# Designing a minibinder for a Brevundimonas DUF86 domain-containing protein

The target is a DUF86 domain-containing protein from Brevundimonas.

Target sequence: MNPTDRADILRLEQISDLLDSFQRDFGGMTRAAFAASPLHQDAATHRLMHIGEKTNHLSDDLKARHPDIPWREMKGFRHIAAHAYERVSPDLVWTTMTGRLGPVRDMVTAELGRDAERAAQDRAGLDPER

Starting minibinder: MLSKEELIIEQFNKLAKLYIELEEENPKAASELYWAIIAVADKKLESFEEWLNKYKDEIGKEKLEGLKEAYEILKDVLEDL

Predicted structure:
């Protein structure tokens, strides 16, 4: 596996952990509770910033396999985290967290599955004797 | 009287509400609108204007006018460095 593929896999695993944290920490929360909680808004926004940074650093080859993901616009997640509360409402953060990350999760699942299949084939081809 | 910051937040709330309503009626247009709104937060206004032109005949007039009104206020306030 080349260094670029290894770097992508590490970033995908980090993105996966961030995505799982939304269900863990915000699952069962209502939109009204989120809108009333600056603490939860800050936590969600911070995680969106990190997702945006890590997806930006994925390789061009990986991004080309998923052209339906708006890679360029996802950089905007970073601006949500800075002083963007003055320009982006809690409703948009809520919408992002609850309804816009599905394609990213699907991409992560597909790419990690693709890597697992490649690793299994490599072991089968590299272990002809014992 | 709303401060500039409060006015910006108010207009993004209007955009978000209209986006949520559009999501049920036209998911493809709503998905592209979401990213156009995020781009406005980055002061990248071209994406929103392109969205308006692309979908002007595919969404309800009332919703289109609400989106245009909020956007025009944001455009004026955000470009007033």
């Amino acid at each position: 596996m080349n260094p670029t593929d290894r770097a992508d896999i590490l970033r995908l695993e980090q993105i996966s952990d961030l995505l799982d944290s939304f269900q863990r920490d915000f699952g069962g929360m209502t939109r009204a509770a989120f809108a009333a909680s600056p603490l939860h808004q800050d936590a969600a926004t911070h995680r969106l910033m990190h997702i945006g940074e890590k997806t930006n650093h994925l390789s061009d080859d990986l991004k080309a396999r998923h052209p339906d993901i708006p890679w360029r616009e996802m950089k905007g997640f970073r601006h949500i985290a800075a002083h963007a509360y003055e320009r982006v409402s809690p409703d948009l953060v809520w919408t992002t967290m609850t309804g816009r990350l599905g394609p990213v999760r699907d991409m992560v699942t597909a790419e990690l599955g693709r890597d697992a299949e490649r690793a299994a084939q490599d072991r089968a081809g590299l272990d002809p004797e014992r | 009287m709303l401060s500039k910051e409060e006015l910006i937040i108010e207009q993004f709330n209007k955009l978000a509400k209209l986006y949520i309503e559009l999501e049920e009626e036209n998911p493809k247009a709503a998905s592209e609108l979401y990213w156009a709104i995020i781009a406005v937060a980055d002061k990248k206004l071209e994406s929103f204007e392109e969205w308006l032109n692309k979908y002007k005949d595919e969404i309800g007039k009332e919703k289109l006018e609400g989106l245009k009104e909020a956007y025009e206020i944001l455009k004026d306030v955000l470009e007033d460095l």

All structures and binding changes here come from computational modelling rather than measurement.

## D42N

The first variant replaces D42, in the binder's second helix, with asparagine, and predicted affinity is essentially unchanged. The aspartate lies against the target's H79 and hydrogen bonds to it. Asparagine does both and also touches the target's K75, so this contact appears not to need a negative charge.

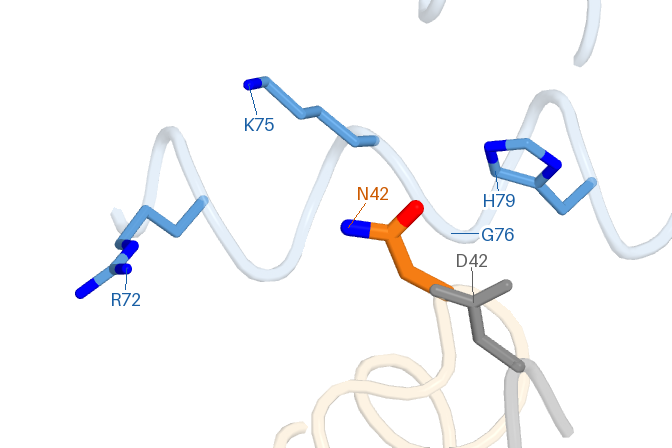
D42N beside the target's R72, K75, G76 and H79, with the old side chain gray, the new one orange and target residues blue. Throughout, dashed lines are the polar contacts of just the one model drawn; some don't hold up in repeat predictions, and the text doesn't count them.

## E5D

Shortening E5 to aspartate in the first helix has a neutral predicted effect. The glutamate sits near the target's E86, where the like charges could repel. Aspartate makes no lasting contact with the target, so the close approach goes, with no apparent benefit.

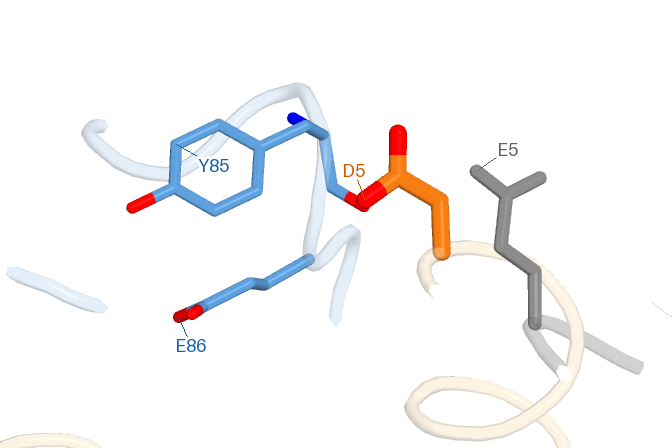
E5D with the target's Y85 and E86.

## W35I and I37W

With W35I and I37W together in the second helix, predicted affinity is lower. W35 spreads its broad ring over the target's P70, E73, M74 and F77, while I37 only grazes the target's L92. The variant cannot be placed reliably on the target. Isoleucine probably covers too little of the tryptophan's patch, but the added bulk at 37 could also be responsible.

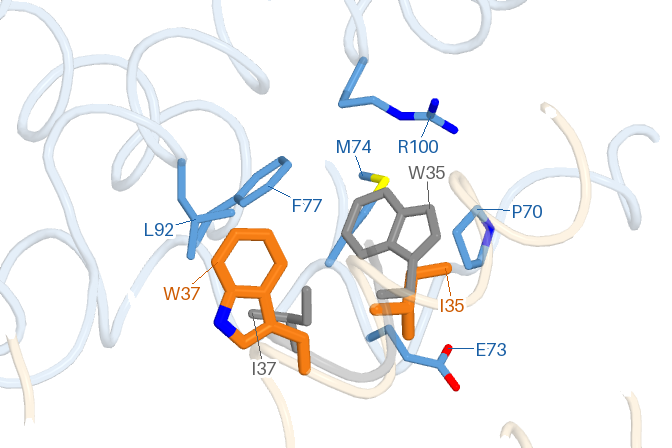
W35I and I37W laid onto the earlier design's pose, with the target's P70, E73, M74, F77, L92 and R100.

## K43Q

K43Q, in the loop after the second helix, leaves predicted affinity about where it was. Neither lysine nor glutamine engages the target consistently, which may be why removing the charge matters so little.

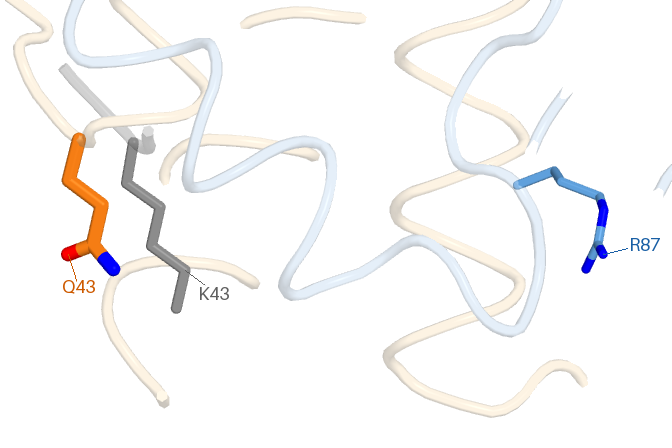
K43Q with the target's R87.

## S31D

The predicted effect of S31D, in the second helix, is negligible. Serine's hydrogen bond to the target's R100 becomes a salt bridge, and the binder's I38 gains contact with the target's L92. Aspartate complements arginine, but a charged group is costly to strip of water, which may cancel the gain.

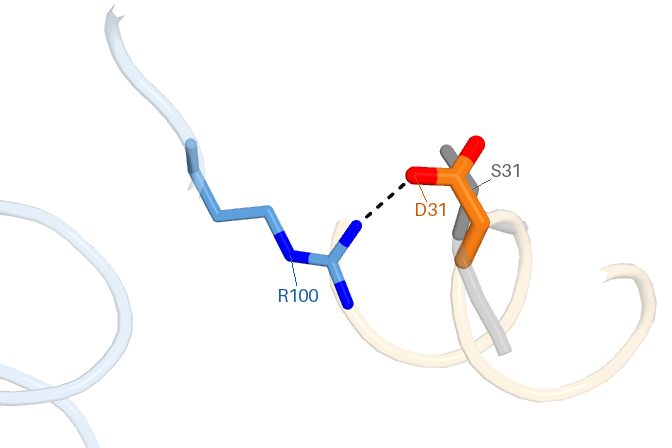
S31D with the target's R100.

## E5R and N13K

Putting E5R and N13K into the first helix makes little difference to predicted affinity. Arginine removes the like-charge pairing with the target's E86 but forms no stable salt bridge, and lysine gives up the hydrogen bond from N13 to the target's S89. Elsewhere, the binder's F12 and L78 meet the target's Y85, while its S31 lets go of R100. Small gains and losses may be offsetting each other.

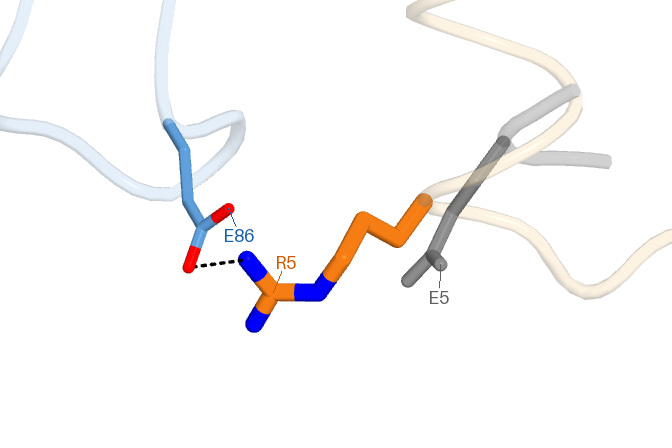
E5R with the target's E86.

## S31A

Predicted affinity holds steady with S31A. Without the hydroxyl, the hydrogen bond to the target's R100 disappears, and alanine only brushes the arginine. Serine, aspartate and alanine all fare alike, suggesting that position 31 contributes little.

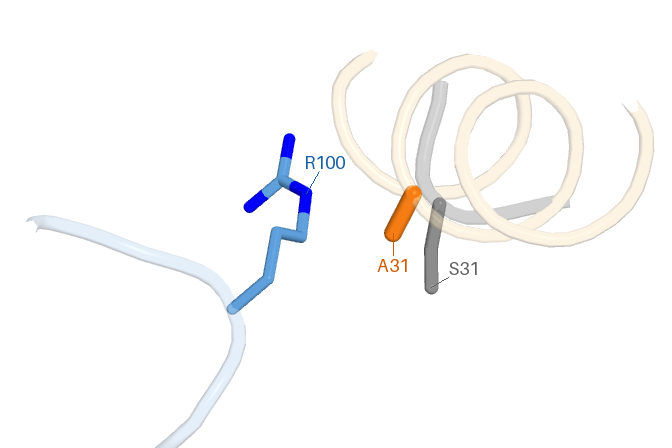
S31A with the target's R100.

## Y34V

Replacing Y34 with valine in the second helix has a negative predicted effect. Tyrosine rests against the target's T95, T96 and R100 and hydrogen bonds to T96. With valine, the model finds no dependable binding arrangement. A short, branched, nonpolar side chain presumably supplies neither the reach nor the polar group this patch favors.

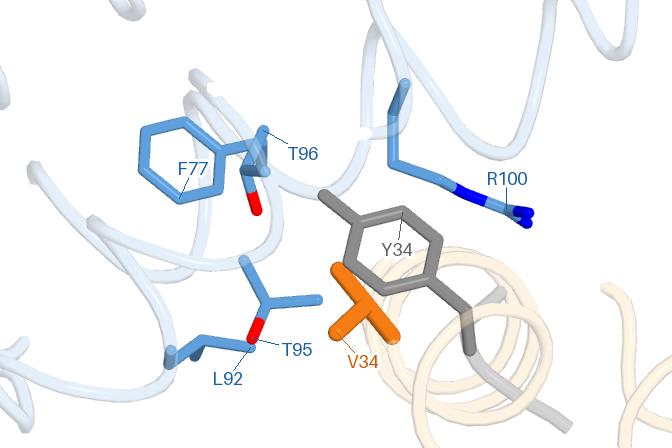
Y34V with the target's F77, L92, T95, T96 and R100.

## E5D and A39G

Combining E5D with A39G, in the second helix, gives about the same predicted affinity. E5 starts near the target's E86, and A39 has no persistent partner on the target. The variant's position on the target is uncertain, however, so the contacts cannot explain the result, and it is weak evidence that glycine is tolerated.

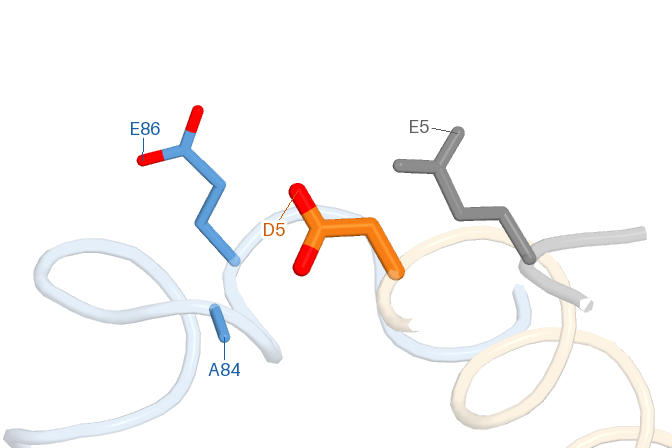
E5D with the target's A84 and E86.

## G66A and Y71F

G66A and Y71F, both in the fourth helix, are neutral in their predicted effect. Neither position holds a contact with the target before or after. Alanine generally suits a helix better than glycine, and phenylalanine just removes a hydroxyl, but any benefit to the fold does not show in predicted binding.

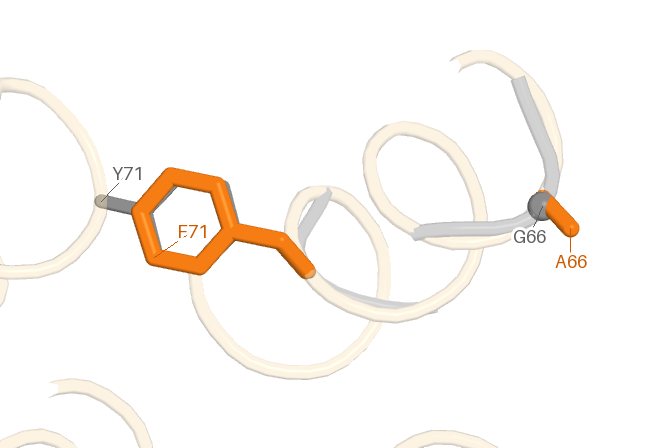
G66A and Y71F, with the old binder laid onto the new pose and no target residue close enough to draw.

## N13F and Y34F

Predicted affinity falls when N13F and Y34F are introduced together. The replacements remove the groups that hydrogen bond to the target's S89 and T96, respectively, and no convincing complex emerges. Since phenylalanine keeps the ring at 34, a ring alone may be insufficient there, though the bulky newcomer at 13 could equally be the problem.

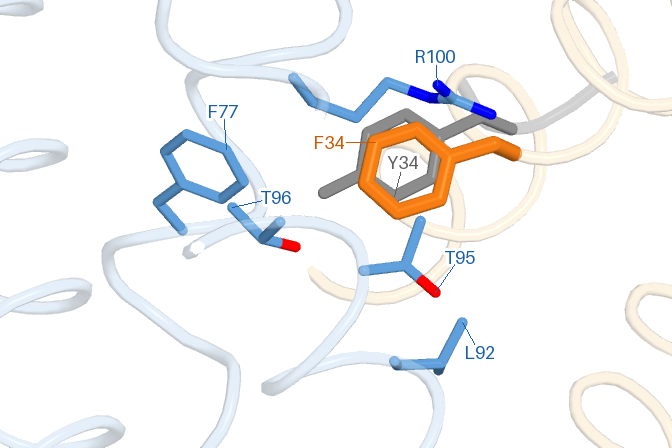
Y34F with the target's F77, L92, T95, T96 and R100.

## Y34H and A41F

Y34H and A41F, both in the second helix, have a strongly positive predicted effect, and this variant becomes the best design so far. Histidine, also a ring with a polar group, preserves tyrosine's packing against the target's T95, T96 and R100 and its hydrogen bond to T96. Where A41 hardly reaches the target's V88, phenylalanine fills a largely hydrophobic site formed by G76, I80, Y85, V88 and L92.

Nearby, the binder's F12 and I38 gain contacts with the target's Y85 and L92, and N13 bonds to the backbone of the target's S89, while the binder's A16 and S31 lose their contacts. Burial of the new phenyl ring is a plausible source of the gain, but this variant cannot separate the two replacements.

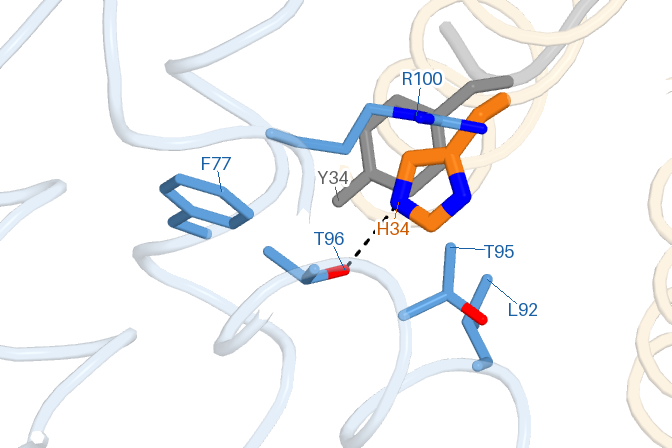
Y34H with the target's F77, L92, T95, T96 and R100.

## I9A

Adding I9A in the first helix makes predicted affinity much higher, and it is carried forward with H34 and F41 in the best design so far. Isoleucine leans on the target's R87, whereas alanine contacts both R87 and V88. The binder's E6 now meets R87 too, and its E5 and Y19 gain hydrogen bonds to the target's H83 and T95. In exchange, the binder's I20 leaves the target's D91, and its I37 and I38 leave L92. The smaller side chain probably lets the helix settle more closely against the target's loop.

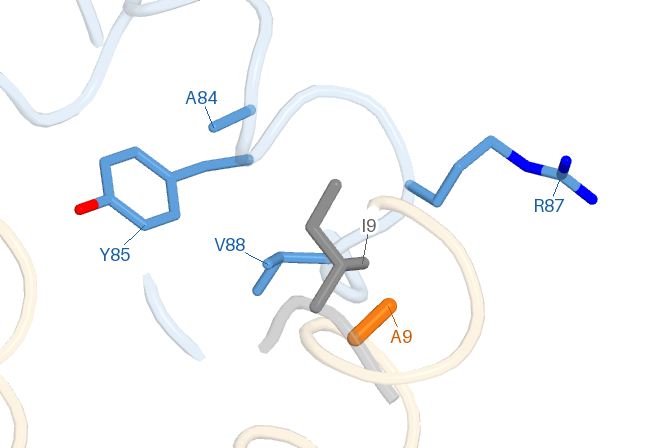
I9A with the target's A84, Y85, R87 and V88.

## H34M

H34M gives much lower predicted affinity than the best design so far. In that design, histidine lies against the target's T95, T96 and R100 and hydrogen bonds to both T96 and R100. Methionine yields no trustworthy placement. It is long enough, but flexible and poor at hydrogen bonding, which supports the idea that this site prefers a polar ring.

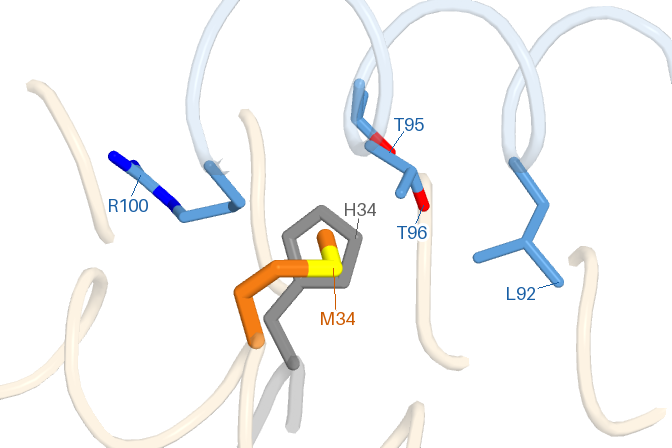
H34M with the target's L92, T95, T96 and R100.

## E23Q

For E23Q, in the first helix, the predicted effect is strongly negative. Glutamate's salt bridge to the target's R100 is reduced to a hydrogen bond. The binder's E5, A9 and Y19 also lose interactions with the target's H83, V88 and T95, and renewed packing by the second helix against V88 and L92 does not compensate. The two side chains are nearly the same shape, so the charge seems to matter, perhaps by holding the first helix in place. This contrasts with position 31, where a salt bridge to the same arginine adds nothing evident.

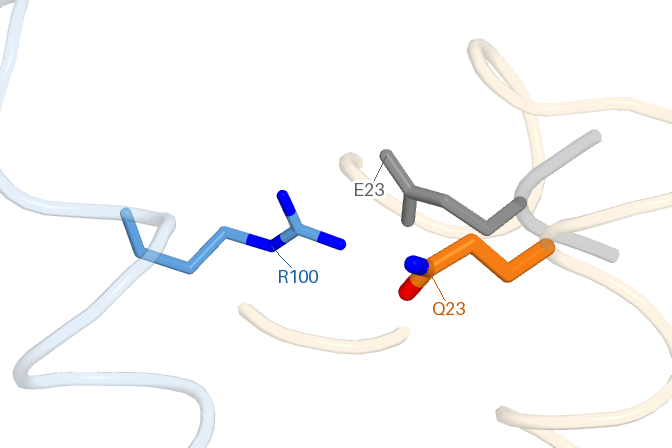
E23Q with the target's R100.

## F41A

Returning F41 to alanine lowers predicted affinity sharply. Phenylalanine contacts the target's G76, H79, I80, Y85 and L92, and its backbone hydrogen bonds to Y85. Alanine keeps only the H79 contact. The first helix also changes partners, losing contacts with the target's H83, A84 and V88 and gaining others at S89, D91 and L92. This isolates F41 as important in the best design so far, most likely as a hydrophobic anchor, while leaving open whether histidine improves on tyrosine at 34.

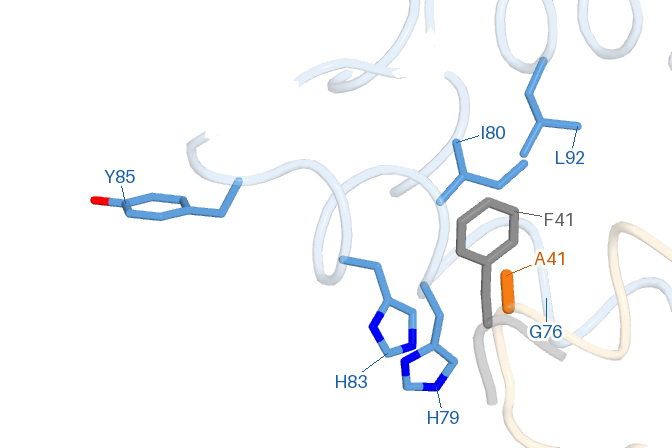
F41A with the target's G76, H79, I80, H83, Y85 and L92.

## H34Q and S47H

Pairing H34Q with S47H, in the third helix, has a large negative predicted effect. H34 ties into the target's T95, T96 and R100, while S47 fits against the target's E73 and hydrogen bonds to R72 and E73. The variant has no well-defined bound position. Glutamine offers polar groups without a rigid ring, and histidine may crowd the serine's site, so either could account for the loss.

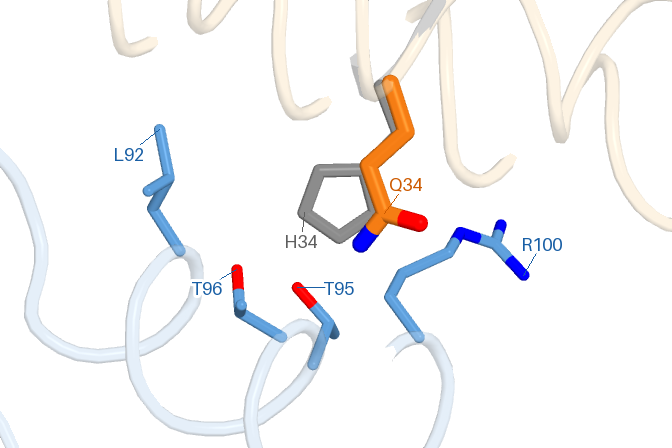
H34Q laid onto the earlier design's pose, with the target's L92, T95, T96 and R100.

## What this target wants from a binder

The best design overall carries I9A, Y34H and A41F. Its modelled interface is confident, and its predicted affinity is much higher than that of the starting design.

Final sequence: MLSKEELIAEQFNKLAKLYIELEEENPKAASELHWAIIAVFDKKLESFEEWLNKYKDEIGKEKLEGLKEAYEILKDVLEDL

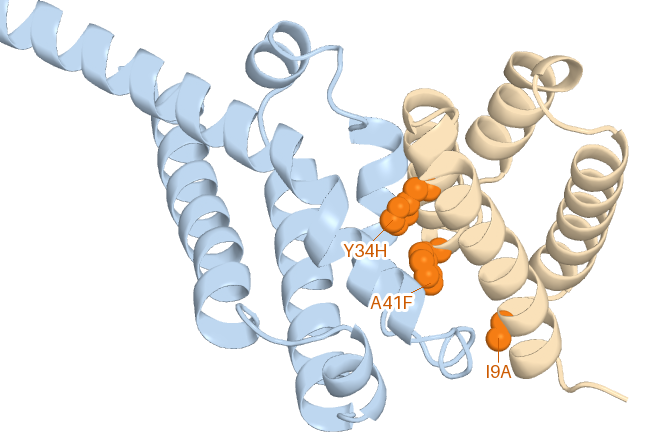
The whole final complex, with the target pale blue, the binder pale orange and the side chains that differ from the start as orange spheres.

The predictions favor a large hydrophobic ring at binder position 41, among the target's G76, H79, I80, Y85 and L92, and a small side chain at 9, against the target's R87 and V88. Around the target's T95, T96 and R100, they favor a negative charge at binder position 23 and a hydrogen-bonding ring, histidine or tyrosine, at 34.

The binder's W35, covering the target's P70, E73, M74, F77 and R100, and S47, beside R72 and E73, also look worth keeping, although neither is tested alone. Binder positions 5, 31, 42, 43, 66 and 71 tolerate the replacements tried in the starting design, but E5 and D42 make additional contacts in the final one, so that freedom may not carry over.

The predictions argue against shrinking F41, restoring bulk at 9, neutralizing E23 or putting a side chain without a polar ring at 34.